Student: The target is intercellular adhesion protein R, from Enterobacterales.

Target sequence: MTQSVTENGTRGPAGHNVRDQIVDAAMQHFAHYGYEKTTVSDLARAIGFSKAYIYKFFESKQAIGEVICSTRLAMIMQHVEVAIADAPGASEQLRRLFRTLSVTGTELFFHERKTL

Starting binder sequence: MSEEFEKEVKKIRKFIESLDKRDFKNPFEKYYFKKLKKILEKFIKKAEEKEEREERRRRRRRR

Modelled complex:
């Protein structure tokens, strides 16, 4: 019995546990079925949570989507940082930035946004 | 700024302009590309600052 205050009462400090699970599952579901065609009810059903439970962490589908976008962009920028770390100058940094965005943007939005 | 650098900036700015012209009906796409545009603009500005420093160093080395 360790499902104490940490799991119940502290959404902030422990939020990345359940909250991250919701975001990860939503990310996969949006990528597979599309953002517009996915409802919070669909997400709840897909990940085994009630709709009410998801709403304890997010005000809306859009709020979930915004976290997904920010997380994916942060990951893309980590790839950019690696790609530009040893660039000999600013011109090469920009070239590598654009190339990396083209490649990783497609991978991170596959199935839903193939034309990006 | 060098000709090569300006060419690369132009490529990215054209991409940003293409995003401004797209009709994003999906709020998810709209939010994503709004954020991506801001990131690109910040990156370009930092790269311009770096290029200016490199250009000054090149001028000092050559006299």
């Amino acid at each position: 019995m360790t499902q104490s205050v940490t799991e119940n009462g502290t959404r902030g400090p422990a939020g990345h546990n359940v909250r991250d699970q919701i975001v990860d599952a939503a990310m996969q579901h949006f990528a597979h079925y599309g953002y517009e065609k996915t409802t919070v009810s669909d997400l709840a059903r897909a990940i085994g949570f009630s709709k009410a439970y998801i709403y304890k962490f997010f005000e809306s589908k859009q709020a979930i989507g915004e976290v997904i976008c920010s997380t994916r962009l942060a990951m893309i920028m980590q790839h950019v940082e690696v790609a530009i770390a040893d660039a000999p100058g600013a011109s090469e940094q920009l070239r590598r930035l654009f190339r990396t965005l083209s490649v990783t943007g497609t991978e991170l939005f596959f199935h839903e946004r193939k034309t990006l | 700024m060098s000709e090569e650098f300006e060419k690369e900036v132009k490529k990215i700015r054209k991409f940003i302009e293409s995003l401004d012209k797209r009709d994003f009906k999906n709020p998810f796409e709209k939010y994503y590309f709004k954020k991506l545009k801001k990131i690109l603009e910040k990156f370009i500005k930092k790269a311009e600052e770096k290029e200016e420093r490199e250009e000054r160093r090149r001028r000092r080395r050559r006299r």

Tutor: All structures and binding outcomes here are predictions about the interface, with no experimental measurement behind them.

Student: The first candidate makes the changes S2Q and F5V in the binder. What happens?

Tutor: S2, in a loop, grazes target S91. F5, in the first helix, rests against target A90 and L94 and makes a backbone hydrogen bond to S91. This candidate is predicted to bind more weakly, so the start remains the running best. Q2 has no lasting contact, while V5 touches target A90 and S91 but loses L94 and the hydrogen bond. Valine may be too short to replace the ring.

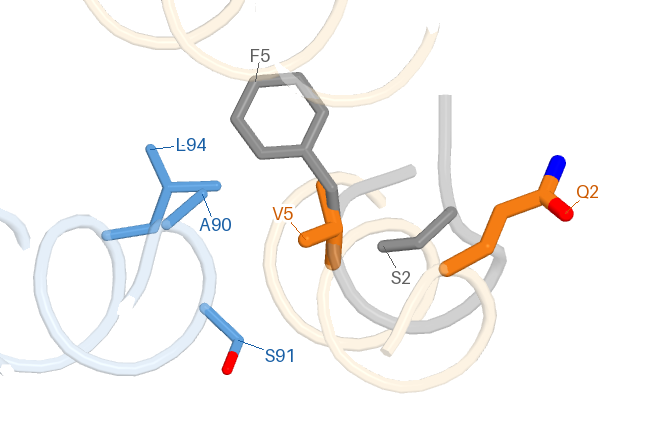
F5V and S2Q are shown with old side chains in gray, new ones in orange, and target A90, S91 and L94 in blue. Dashes in these pictures mark polar contacts in a single prediction; only those that persist from model to model count as bonds in the text.

Student: What about I12V with I44V?

Tutor: I12, in the first helix, lies against target L94 and F98; I44, in the second, has no stable target contact. The predicted effect is positive, and both changes enter the running best. V12 now meets target L97, binder V9 picks up target L94, and V44 stays off the interface. Smaller side chains may let the helices settle differently, though neither change can be credited alone.

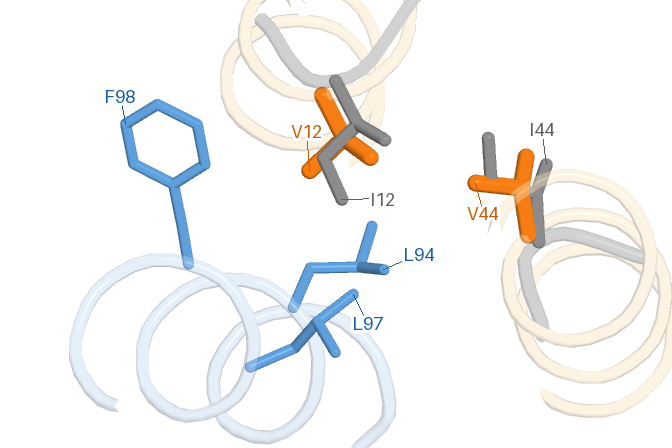
I12V and I44V appear with target L94, L97 and F98.

Student: How do F5I and F15Y fare on that design?

Tutor: F5 sits against target A90 and L94, and F15, further along the same helix, against target F98. The pair is predicted to diminish binding sharply and is dropped. I5 keeps target A90 and the backbone hydrogen bond, but both it and binder V9 are out of contact with target L94. Y15 still meets target F98. A branched side chain probably fills the space at binder position 5 less well than a flat ring.

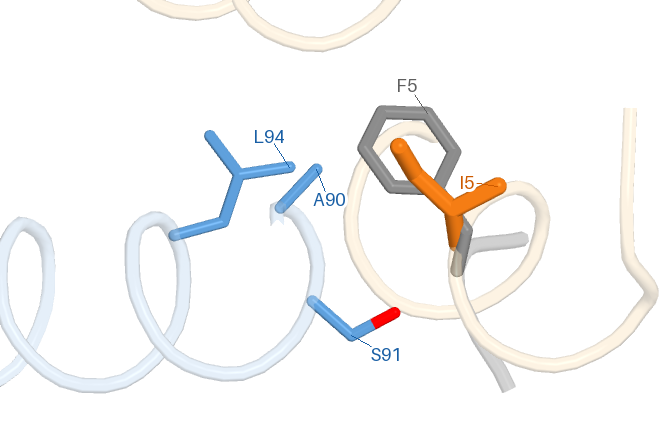
F5I is shown beside target A90, S91 and L94.

Student: And V9S together with F28L?

Tutor: V9 touches target L94, while F28, near the start of the second helix, contacts target F30, Y35, G65, I68, C69 and F109. These changes are predicted to boost binding, and both join the running best. S9 only brushes target L94. L28 keeps target F30, Y35, G65 and C69, while binder V12 gains target F98 and binder F15 gains target L101. Leucine may let the whole binder seat better, but serine could also contribute.

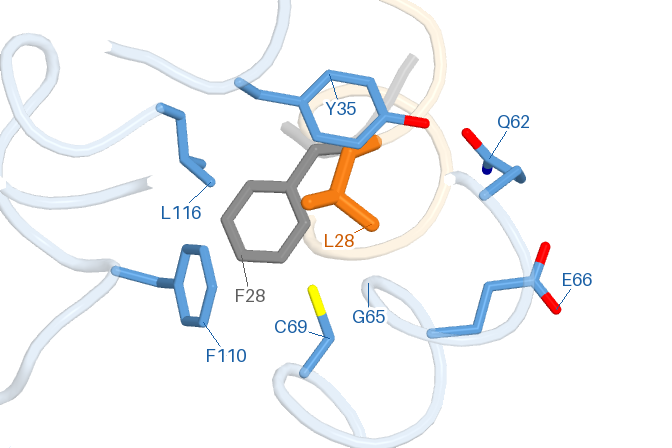
F28L is shown with nearby target residues including Y35, G65 and C69.

Student: What do E4R and I39A do?

Tutor: E4, in the first helix, touches target S91 and forms a salt bridge with R95. I39, in the second, leans on target L73 and M77. The pair is predicted to be harmless but brings no gain, so the running best stands. R4 bridges to target E92 while sitting near the like-charged R95, which loses its bridge to binder E8. A39 hardly reaches its neighbours on the target. The new charge pairing may offset some of these losses.

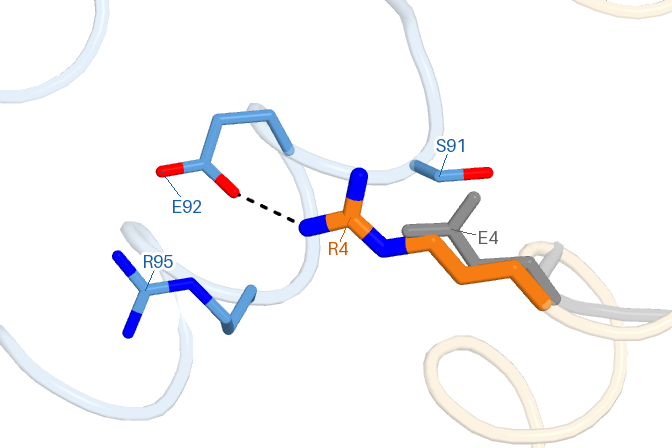
E4R appears with target S91, E92 and R95.

Student: Suppose the binder takes F5H and L36M.

Tutor: F5 contacts target A90, S91 and L94, and L36, in the second helix, touches target L73. The predicted effect is strongly negative, and neither change is kept. H5 has no steady contact, binder E4 loses target S91 and R95, and M36 meets target L101 instead of L73. Histidine is aromatic but more polar than phenylalanine, so it plausibly suits this hydrophobic patch poorly.

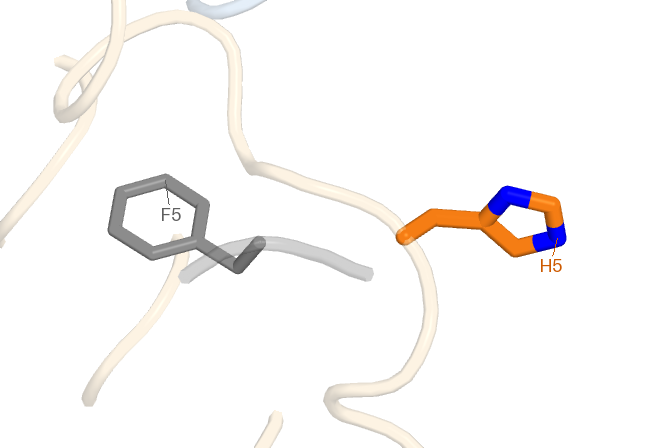
F5H is shown with the old binder laid onto the new pose.

Student: What comes of F15Y and Y32F?

Tutor: F15 lies against target F98 and L101; Y32, in the second helix, against target C69 and L73. The predicted effect is neutral, leaving the running best in place. Y15 keeps target F98 and hydrogen-bonds to E107, while F32 adds target R72, T106, F109 and F110. The contacts do not explain why this yields no gain. Tolerance of F15Y here does suggest that F5I drove the earlier setback.

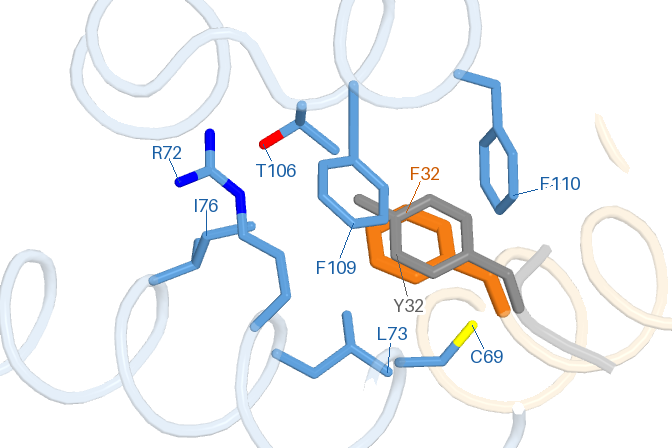
Y32F is shown among target residues including C69, L73, F109 and F110.

Student: How about E4R paired with Y31D?

Tutor: E4 has its salt bridge to target R95, and Y31, in the second helix, rests on target E66 and C69. This candidate is predicted to bind about as tightly as the running best and is not adopted. R4 again pairs with target E92, and D31 makes no lasting contact. The ring at binder position 31 seems dispensable, at least in this combination.

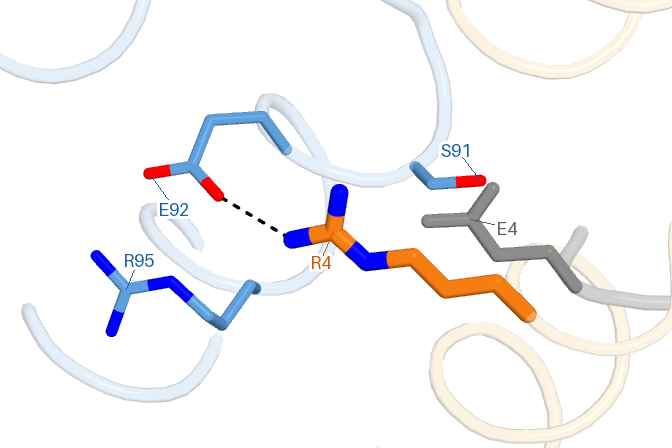
E4R is drawn next to target S91, E92 and R95.

Student: What happens with L40W and E51W?

Tutor: Both are in the second helix, where L40 contacts target L97 and L101 and E51 skims target A90. The changes are predicted to be harmful and are discarded. W40 adds target F98 and W51 settles on target A90, but binder V12, F15 and F43 lose target L97, L101 and Q93, respectively. The bulky tryptophans may make their own contacts at the expense of their neighbours'.

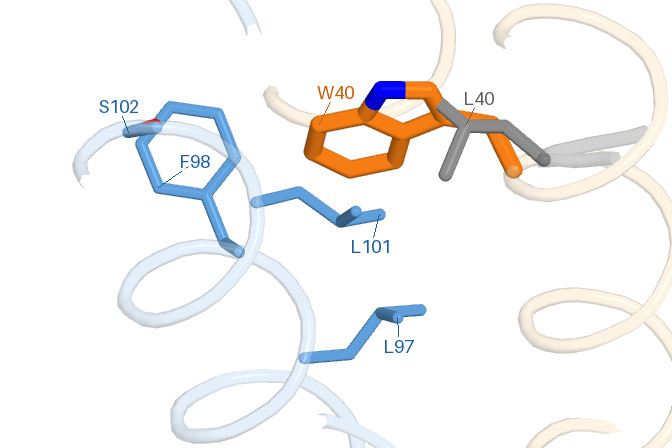
L40W appears with target L97, F98, L101 and S102.

Student: And L28Y with K50R?

Tutor: L28 sits among target F30, Y35, G65 and C69. K50, far along the same helix, touches target G89, A90 and Q93. This pair is predicted to diminish binding, so the running best stays. Y28 adds target I68 and F109, and R50 hydrogen-bonds to the backbone of target A87. However, binder V12 loses target L97 and F98, and binder F15 loses target L101. A ring at position 28 may shift how the binder's first helix lies.

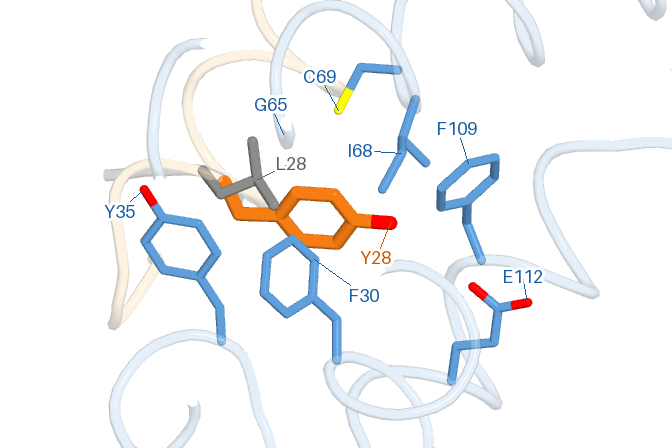
L28Y is shown with target residues including F30, Y35, I68 and F109.

Student: What is the effect of S9A and E29G?

Tutor: S9 only grazes target L94, and E29, in the second helix, has no steady partner on the target. The changes are predicted to be harmless, though neither is carried forward. A9 remains marginal and G29 makes no stable contact, which probably explains why so little differs.

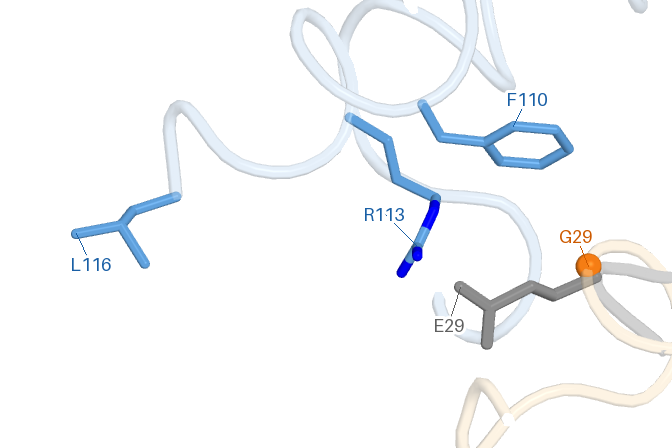
E29G is drawn with target F110, R113 and L116.

Student: How does a candidate with K11F and F43V compare?

Tutor: K11, in the first helix, brushes target F98. F43, in the second, nestles among target V80, I84, Q93, L94 and L97. The candidate is predicted to bind far more weakly and is set aside. The binder takes a different pose, with F11 against target F98, L101, S102 and F110, and V43 missing target V80 and I84. Losing a large hydrophobic anchor, gaining a competing one, or both could cause the shift.

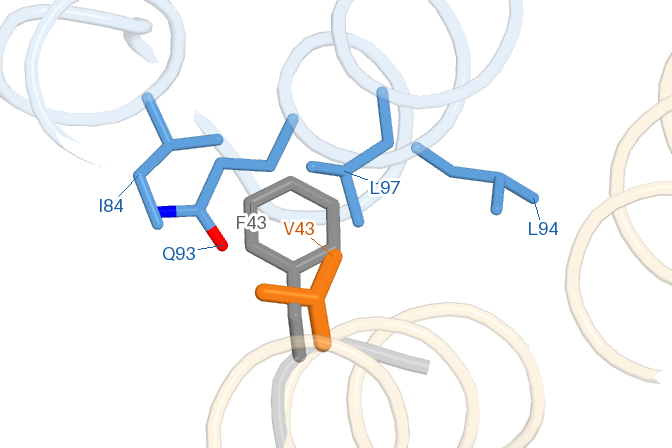
F43V is shown near target I84, Q93, L94 and L97, with the old binder laid onto the new pose.

Student: What about L28D and Y31R?

Tutor: L28 occupies the patch around target F30 and Y35, and Y31 lies on target E66 and C69. The predicted effect is strongly negative, so both changes are dropped. D28 loses target F30, Y35 and C69; it hydrogen-bonds to the backbone of target E66 but sits near that residue's negative charge. R31 scarcely reaches the target. Since losing binder Y31 was tolerated before, the likelier cause is aspartate's charge in a hydrophobic site beside an acid.

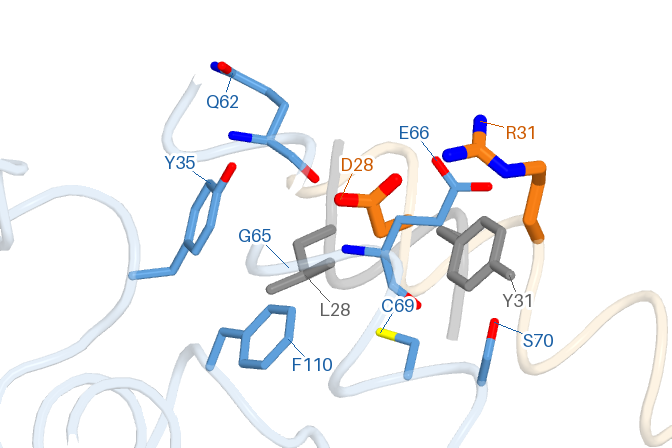
L28D and Y31R appear with target residues including Y35, G65, E66 and C69.

Student: What do K21Y and L28F give?

Tutor: K21 is a loop residue without stable target contact, while L28 meets target F30, Y35, G65 and C69. This candidate is predicted to bind more weakly, and the running best holds. Y21 stays off the interface. F28 adds target I68, but binder F15 loses target L101 and binder F43 loses target Q93. This echoes L28Y and suggests that leucine fits better than a ring, although each comparison includes another change.

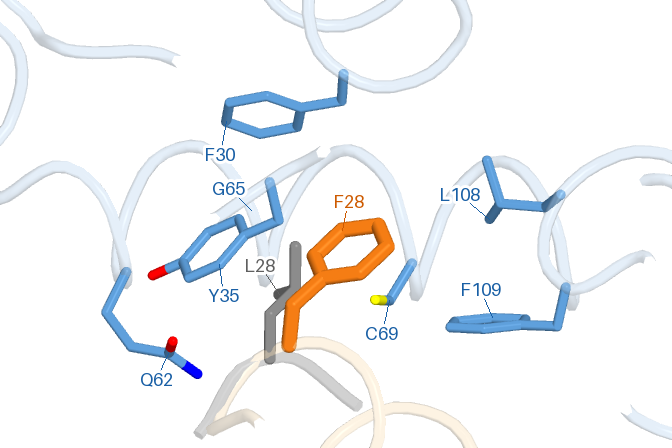
L28F is shown with target residues including F30, Y35, G65 and C69.

Student: And K50L with E54L?

Tutor: K50 contacts target G89, A90 and Q93, and E54, a helical turn further on, skims target P88, G89 and A90. The predicted effect is neutral, and neither is kept. L50 retains only target A90, and L54 remains peripheral. This edge of the interface appears to gain little from extra hydrophobicity.

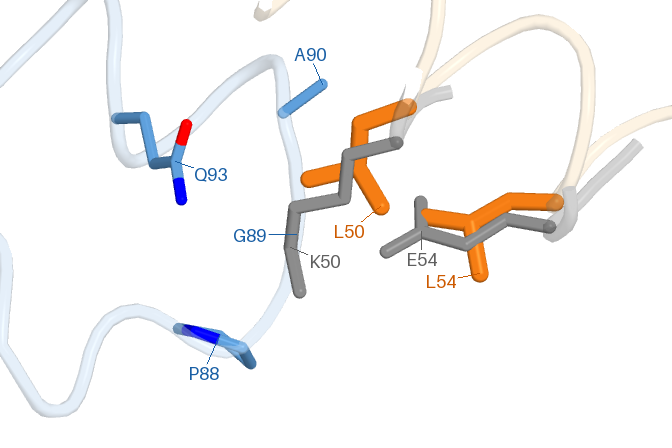
K50L and E54L are drawn with target P88, G89, A90 and Q93.

Student: How do N26D and L36F turn out?

Tutor: N26, in the loop before the second helix, touches target Y35 and E36; binder L36 touches target L73. The pair is predicted to be harmless, without displacing the running best. D26 keeps only target Y35, while F36 adds target I76, L101 and T106. There seems to be room for a ring here, though its benefit may be small or offset by the aspartate.

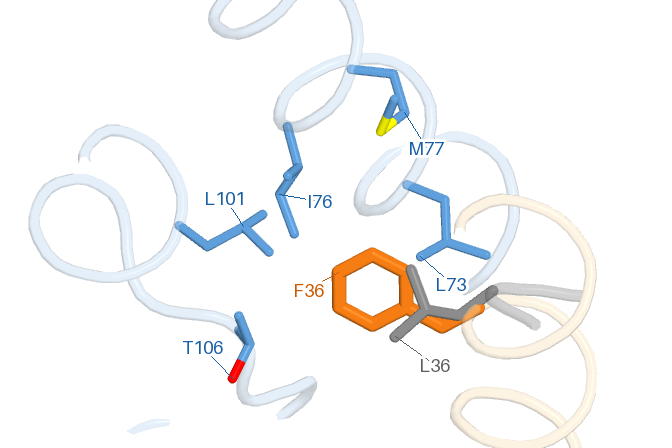
L36F appears with target L73, I76, M77, L101 and T106.

Student: What happens with F5E and Y31H?

Tutor: F5 rests on target A90 and L94, and Y31 on target E66 and C69. These changes are predicted to be very harmful and are not kept. H31 preserves the tyrosine's contacts, but E5 has no steady contact and binder E4 loses target S91. A charged side chain probably cannot replace phenylalanine on this nonpolar surface.

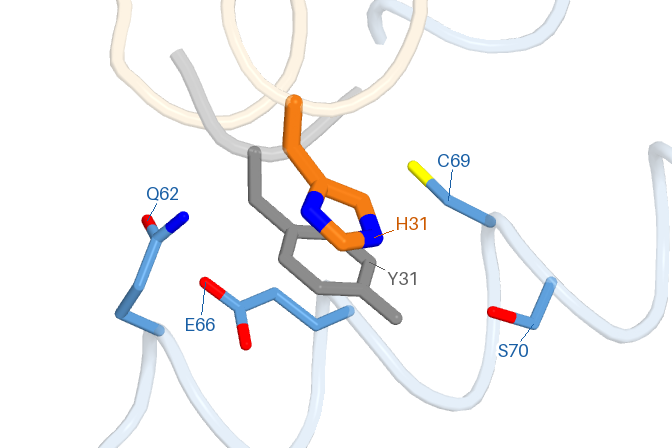
Y31H is shown beside target Q62, E66, C69 and S70.

Student: Which design comes out best overall?

Tutor: The one carrying V9S, I12V, F28L and I44V. It is predicted to bind more tightly than the start, and its interface is modelled with confidence.

Final binder sequence: MSEEFEKESKKVRKFIESLDKRDFKNPLEKYYFKKLKKILEKFVKKAEEKEEREERRRRRRRR

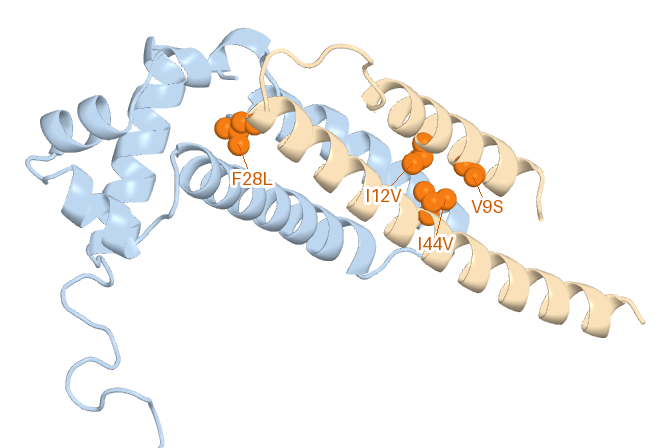
The whole final complex is shown with the target in pale blue, the binder in pale orange, and side chains that differ from the start as orange spheres.

Student: So what does this target want from a binder?

Tutor: The predictions favor a hydrophobic face with well-matched side-chain sizes, though changes come in pairs, so single-position lessons are inferences. The clearest preferences are phenylalanine at binder position 5, against target A90 and L94, and leucine at 28, against target F30, Y35 and C69. Binder F43 appears to be another anchor, reaching target V80 and I84, while binder V12, F15 and L40 cover target L97, F98 and L101. Binder positions 4, 29, 32, 39 and 54 look more forgiving.

The predictions disfavor smaller or polar side chains at binder position 5 and rings or a negative charge at 28, and possibly a small residue at 43 or tryptophan at 40. Added bulk deserves particular caution when its new contacts cost the rest of the binder its fit.